Side-chain swaps in a minibinder against GspG

The target is GspG, the major pseudopilin of the type II secretion system in Pseudomonadota.

Target sequence: VLPSQDRAMVEKARADVALLEQALDNYRLENLAYPRTDDGLQALLKPPASLARPERYRPGGYIRRLPDDPWGNPYQYAFPGRNGRFDVYSFGADGAAGGEGDGADIGNWH

Starting binder sequence: MKSKKEQRIELLEDLQIYQDLKERYESEEFEEKIEREAAKSSDPEERERITQYYRNIKKRQLVINKELIKQTKEKLKAL

The predicted pose of the binder on its target:
Amino acid sequence: VLPSQDRAMVEKARADVALLEQALDNYRLENLAYPRTDDGLQALLKPPASLARPERYRPGGYIRRLPDDPWGNPYQYAFPGRNGRFDVYSFGADGAAGGEGDGADIGNWH
Amino acid sequence: MKSKKEQRIELLEDLQIYQDLKERYESEEFEEKIEREAAKSSDPEERERITQYYRNIKKRQLVINKELIKQTKEKLKAL
């Protein structure tokens, strides 16, 4: 039996996605590229090894901490994304790649 | 409003990004990165988890980049 989603959890996930999107845009403004998928959202906390000019990286990072989604799982990140410049999203309540299920992914494409 | 010239420039830049990332995920350098990341742990179960994490990234990104390359080439032909 999978946990159900409720409206408050969906709203939290949407707010977290928006916060991460803003942090990613600030990262790009200062480092001139989005993090690669394999750098992950950790690039918002510490400079990734792939960064050519790590001295440009903002001291203290681009977000104070990485939120977990409302179901306790990490948010997912891809660049390039399937849905735009990058994808940031939650798998939802079922905790798996959601595709079309009732735990539909909640991402920056909404 | 973007001109056809501006649209072409943007599509060519996008195409270069997608091709570069596809080459990266196909490269020996990326395989070496997986090994380096897994080596950060002495626990065999954690090493396997890290390896699978990056292999899943490679699989997903190769699919995405191949599709974006195709779509971008089609848009360039349509200009």
């Amino acid at each position: 039996v999978l946990p159900s989603q409720d409206r408050a959890m969906v709203e939290k996930a949407r707010a977290d996605v928006a916060l991460l999107e803003q942090a990613l845009d600030n990262y790009r403004l200062e480092n001139l590229a989005y993090p690669r998928t394999d750098d992950g959202l950790q690039a918002l906390l510490k400079p990734p090894a792939s960064l050519a000019r790590p001295e440009r990286y903002r001291p203290g990072g681009y977000i104070r901490r990485l939120p977990d989604d409302p179901w306790g799982n990490p948010y997912q990140y891809a660049f390039p994304g399937r849905n735009g410049r990058f994808d940031v999203y939650s798998f939802g309540a079922d905790g798996a790649a959601g595709g079309e299920g009732d735990g539909a992914d909640i991402g920056n494409w909404h | 409003m973007k001109s056809k010239k501006e649209q072409r420039i943007e599509l060519l830049e996008d195409l270069q990004i997608y091709q570069d990332l596809k080459e990266r995920y196909e490269s020996e350098e990326f395989e070496e990165k997986i090994e380096r990341e897994a080596a950060k742990s002495s626990d065999p179960e954690e090493r396997e988890r890290i390896t699978q994490y990056y292999r899943n990234i490679k699989k997903r990104q190769l699919v995405i980049n191949k599709e974006l390359i195709k779509q971008t080439k089609e848009k360039l032909k349509a200009l």

All structures and binding effects described here are computed predictions, and none has been measured.

Round 1 is L21I, in the binder's first helix. Per the model, it probably improves recognition of the target. Leucine lies against target R36 and F79, while the branched isoleucine covers target F79 and P80. Elsewhere, binder I64 reaches target G81, binder I17 leaves target F79, and binder K33 loses a hydrogen bond to the target backbone. These trades give no clear reason for the gain. This design becomes the reference, the best so far and the base for the next swap.

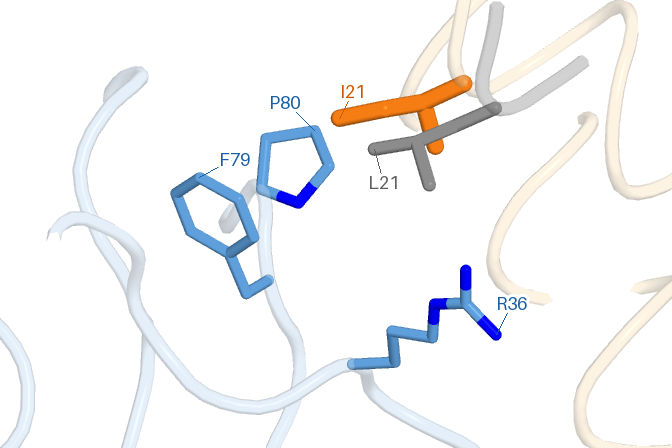
L21I beside target R36, F79 and P80, with the old side chain gray, the new one orange and target residues blue. Only one of the repeated predictions is pictured each time, with dashes for its possible hydrogen bonds; the discussion ignores those that don't recur across predictions.

Round 2 makes R24H, a turn further along, and the variant is predicted to associate far more readily than the reference. Arginine forms a salt bridge with target D38 but also puts a positive charge beside target R36. Histidine, shorter and mostly neutral, hydrogen-bonds to both, and binder Y25 and K33 gain hydrogen bonds to the backbone of target D38. The likely benefit is removing repulsion while keeping hold of the aspartate. H24 joins the reference.

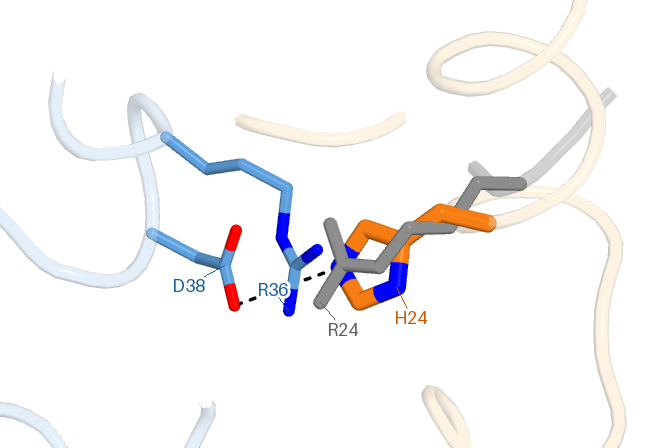
R24H with target R36 and D38.

Round 3 is E6Q, early in the first helix. Following this swap, the binder is expected to bind about as tightly as the reference. Neither side chain has a lasting contact with the target, so the charge here probably matters little. The reference keeps E6.

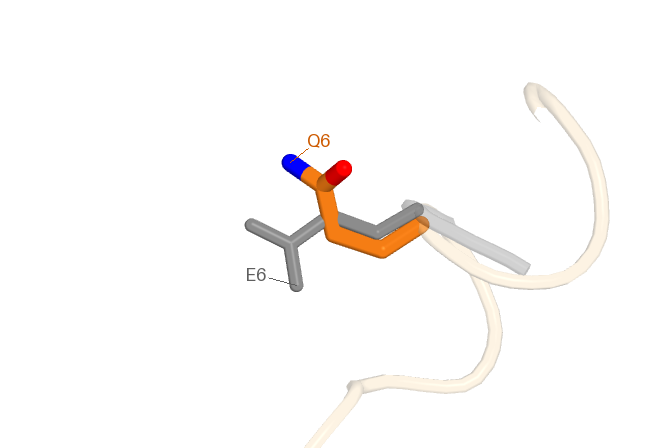
E6Q, with no target residue close enough to draw.

Round 4 combines I21Y and Y25I in the first helix with Q61Y in the third. With these, the binder is predicted to hold the target far less firmly. In the reference, I21 covers target F79 and P80, Y25 hydrogen-bonds to target D38, and Q61 hydrogen-bonds to target T37 and the backbone of target P80. The variant cannot be placed reliably on the target. Lost hydrogen bonds and crowding by the new rings are plausible causes, but no one swap can be blamed. All are dropped.

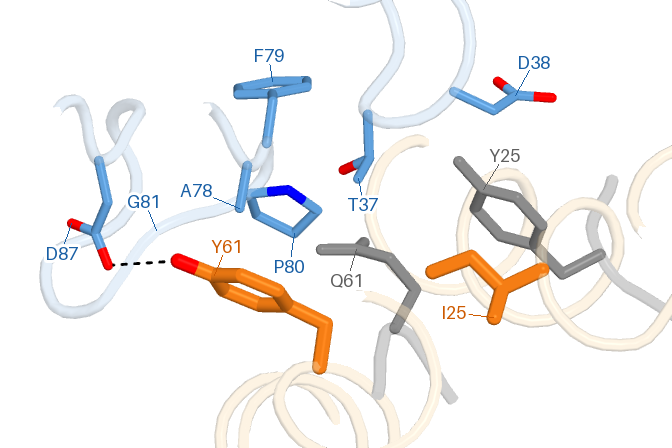
Q61Y and Y25I among target residues including T37, D38, F79 and P80.

Round 5 tries L68R in the third helix. For predicted binding, the swap is harmful. Leucine rests on target P80 and G84. Arginine still touches the proline and adds hydrogen bonds to the backbone of target G81 and G84, while binder Y18 loses touch with target G84. Those bonds may not repay the cost of pinning a flexible, charged side chain partly away from water. L68 stays.

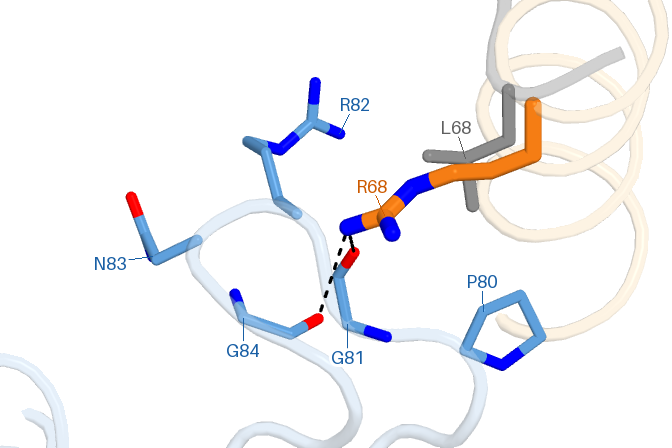
L68R along the target loop from P80 to G84.

Round 6 is F30V, in the second helix, which the model says probably impairs recognition. The phenylalanine ring leans on target D38, whereas valine makes no lasting contact. No other contact changes, so the smaller side chain probably just fails to reach. F30 stays.

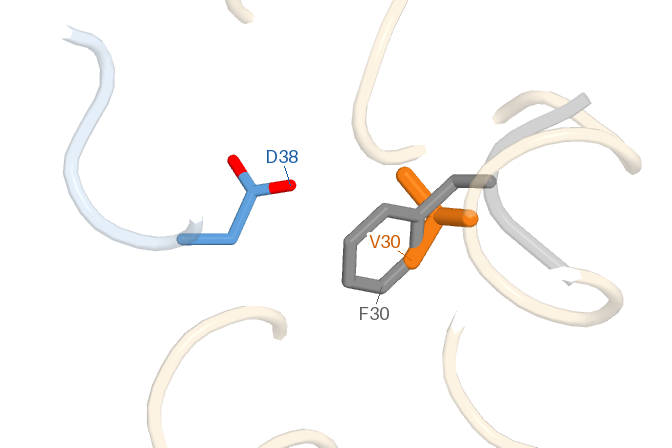
F30V with target D38.

Round 7 makes H24E, and this variant is predicted to associate far less readily than the reference. Glutamate forms a salt bridge with target R36 but gives up histidine's hydrogen bond to target D38. Binder K33 also loses its bond to that residue's backbone and its salt bridge with target D39. Position 24 faces opposite charges, so arginine and glutamate probably each attract one neighbour and repel the other, while histidine suits both. The reference keeps H24.

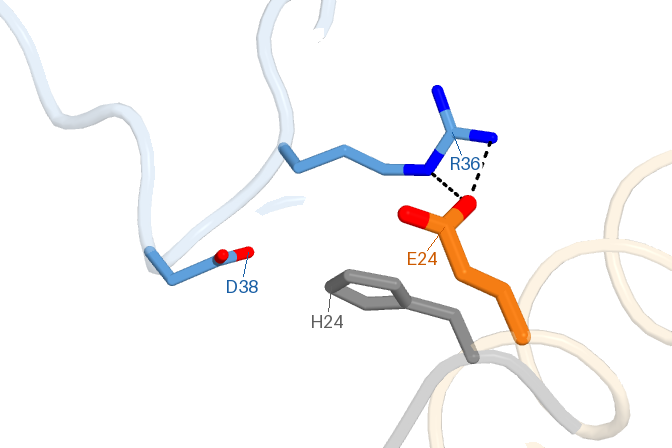
H24E with target R36 and D38.

Round 8 is Y25N. Following this swap, the binder is expected to bind far less tightly. Tyrosine lies against target D38 and hydrogen-bonds to both its side chain and its backbone. With asparagine, no dependable bound arrangement emerges. Asparagine can make hydrogen bonds too, so the inference is that this position also needs tyrosine's reach and ring. Y25 stays.

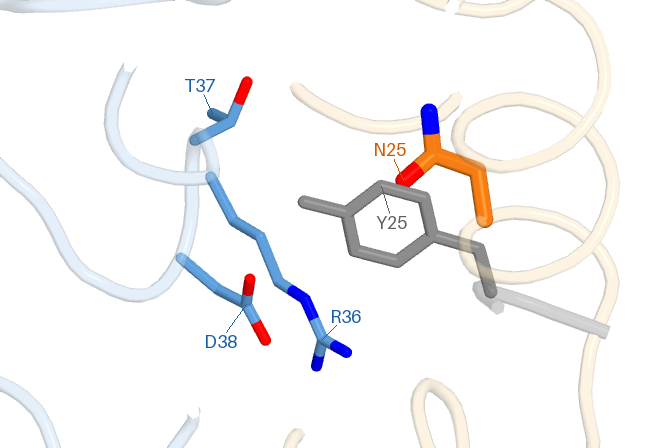
Y25N with target R36, T37 and D38.

Round 9 tries E46Q in the third helix. With it, the modelled binder holds the target about as firmly as before. Neither glutamate nor glutamine keeps a contact with the target, which fits a position outside the interface. The reference is unchanged.

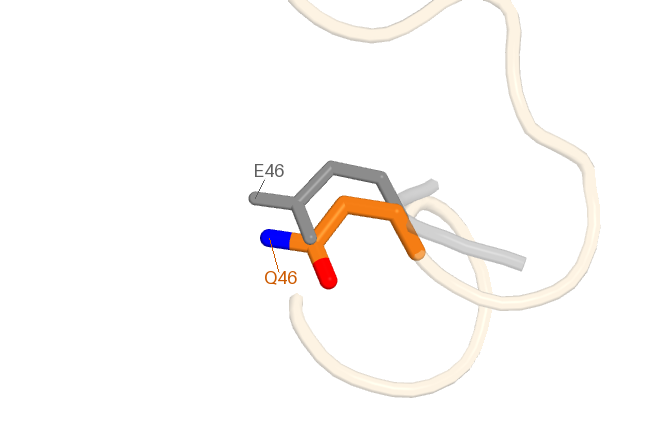
E46Q, with no target residue near enough to show.

Round 10 is I64L, also in the third helix. For predicted binding, it makes little difference. Isoleucine sits on target P80, while leucine shifts to target G81 and R82. Binder N65 loses target P80, and binder Y18 and L68 lose target G84. A side chain of the same size seems to rearrange the packing along this loop without net gain, and I64 stays.

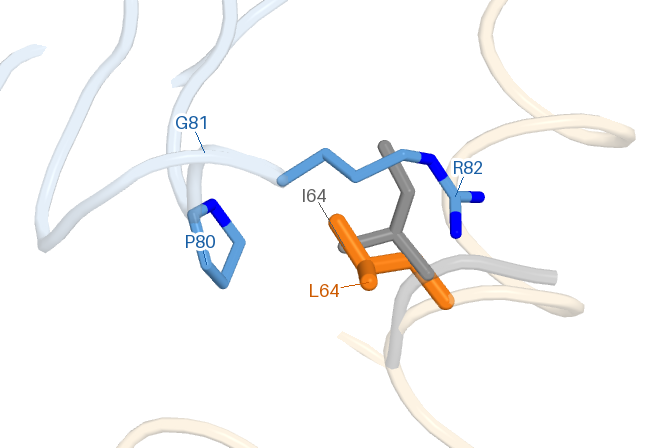
I64L with target P80, G81 and R82.

Round 11 combines I21D in the first helix with R60D and Q71E in the third. Per the model, the set probably enhances recognition. D21 keeps isoleucine's contact with target P80 but not with target F79, and positions 60 and 71 have no lasting target contact before or after. Binder I64 moves from target P80 to target R82. The contacts do not explain the gain. Each swap makes the binder more negative, which may suit a site containing target R36, R82 and R85, but none is tested alone. All three enter the reference.

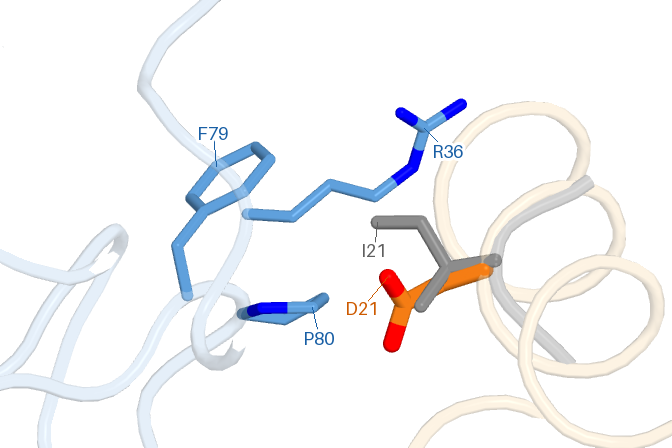
I21D with target R36, F79 and P80.

Round 12 makes I64F, giving a variant predicted to associate less readily than the new reference. Isoleucine touches target R82, while phenylalanine spreads over target P80, G81 and R82. However, binder Q61 loses its hydrogen bond to the backbone of target P80. Since leucine was tolerated here, the larger ring may be nudging the loop away from binder Q61. I64 stays.

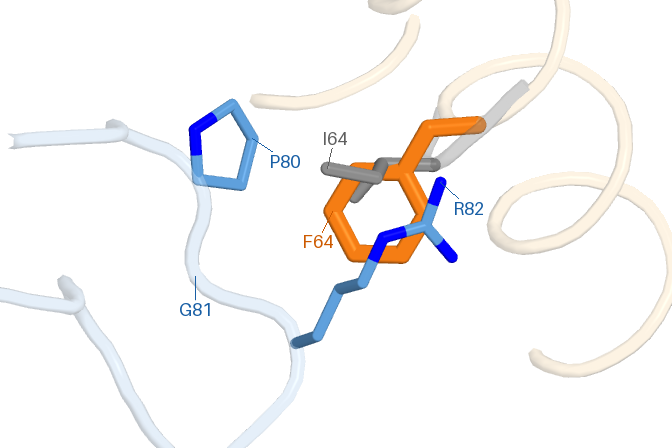
I64F with target P80, G81 and R82.

Round 13 combines K33R in the second helix with Y54W and I64V in the third. Following these swaps, the binder is expected to bind less tightly. Lysine forms salt bridges with target D38 and D39, whereas arginine engages only D38. Tryptophan rests on target D38 as tyrosine does, valine adds a contact with target P80, and binder I57 loses touch with target D38. Larger side chains may disturb the fit around that aspartate, though the swaps' effects cannot be separated. None is kept.

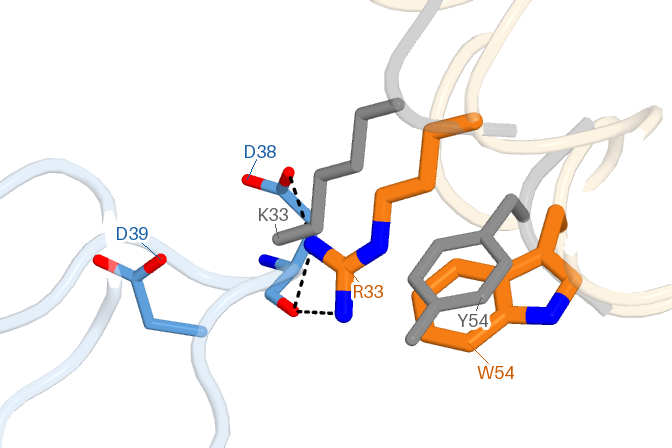
K33R and Y54W with target D38 and D39.

Round 14 tries V63S in the third helix. With it, the binder is predicted to hold the target about as firmly as the reference. Valine and serine both only graze target R82, so going from nonpolar to polar probably changes little at this edge. V63 stays.

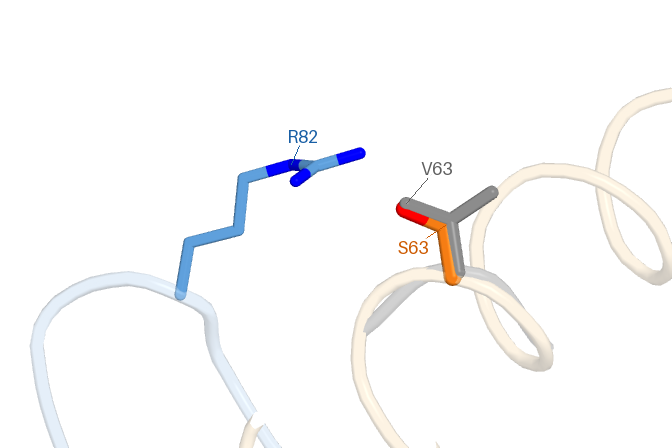
V63S with target R82.

Round 15 combines D21E, H24L and Y25L in the first helix. For predicted binding, the set is very harmful. The binder settles in a different orientation: position 21 leaves target P80 for A33, position 24 leaves target R36 and D38 for R28, L29 and L32, and position 25 leaves target D38 for L32. Leucine side chains cannot hydrogen-bond to the aspartate, which plausibly loosens the hold on the original site, although each swap's share is unknown. The reference stands.

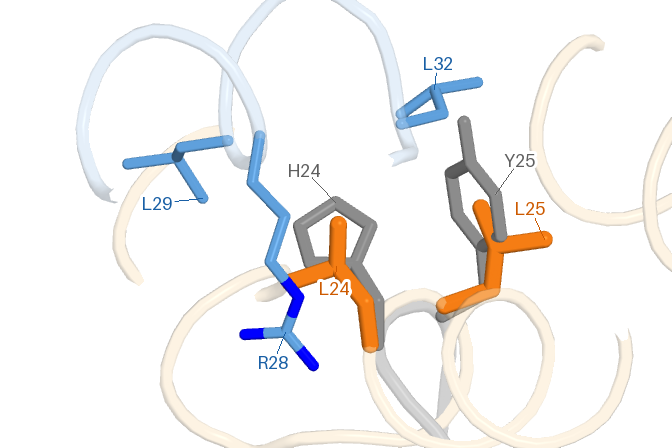
H24L and Y25L with target R28, L29 and L32, the old binder laid onto the new pose.

Round 16 is I57K, in the third helix, which according to the model probably impairs recognition. Isoleucine fits against target T37 and D38, while lysine only brushes target T37 and Q76 and forms no salt bridge with the aspartate. Compact nonpolar packing seems more useful here than a positive charge. I57 stays.

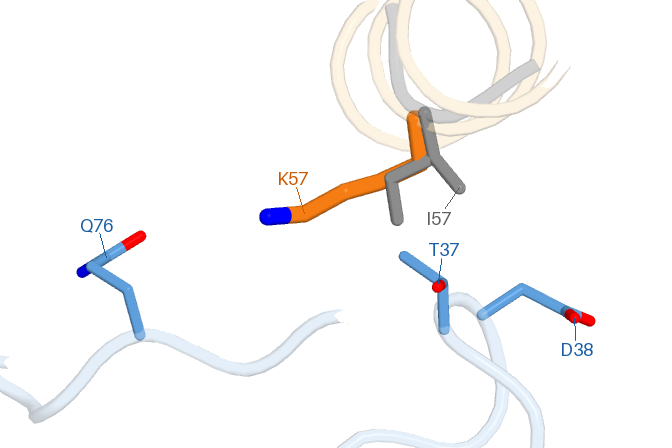
I57K with target T37, D38 and Q76.

The best design overall is the reference from round 11, which is predicted to bind far better than the start. It carries L21D (by way of isoleucine), R24H, R60D and Q71E.

Final binder sequence: MKSKKEQRIELLEDLQIYQDDKEHYESEEFEEKIEREAAKSSDPEERERITQYYRNIKKDQLVINKELIKETKEKLKAL

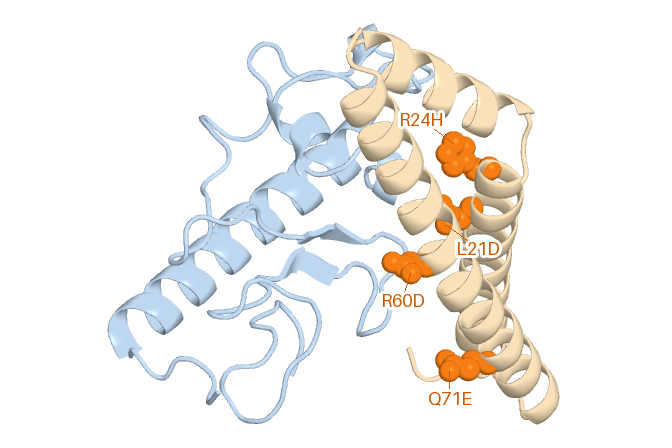
The whole final complex, with the target pale blue, the binder pale orange and side chains that differ from the start as orange spheres.

The predictions favor a binder that surrounds target D38. That means histidine at 24, hydrogen-bonding without a full charge, tyrosine at 25 for reach and hydrogen bonds, a large ring at 30 and nonpolar packing at 57. Binder K33 and Y54 complete this cluster, and binder Q61 links target T37 to the backbone of target P80, though these three are changed only alongside other swaps.

On the target loop around P80, the predictions favor leucine over arginine at binder position 68 and a medium aliphatic side chain at 64. Acidic residues at 21, 60 and 71 are favored as a set. In the final model, binder D14 and E67 also form salt bridges with target R85 and R82 respectively, though no swap tests them. Binder positions 6, 46 and 63 tolerate the polar swaps tried.

The predictions argue against a charge of either sign at 24, shorter side chains at 25 or 30, a positive charge at 57 or 68, and a bulky ring at 64, even where such a swap adds contacts.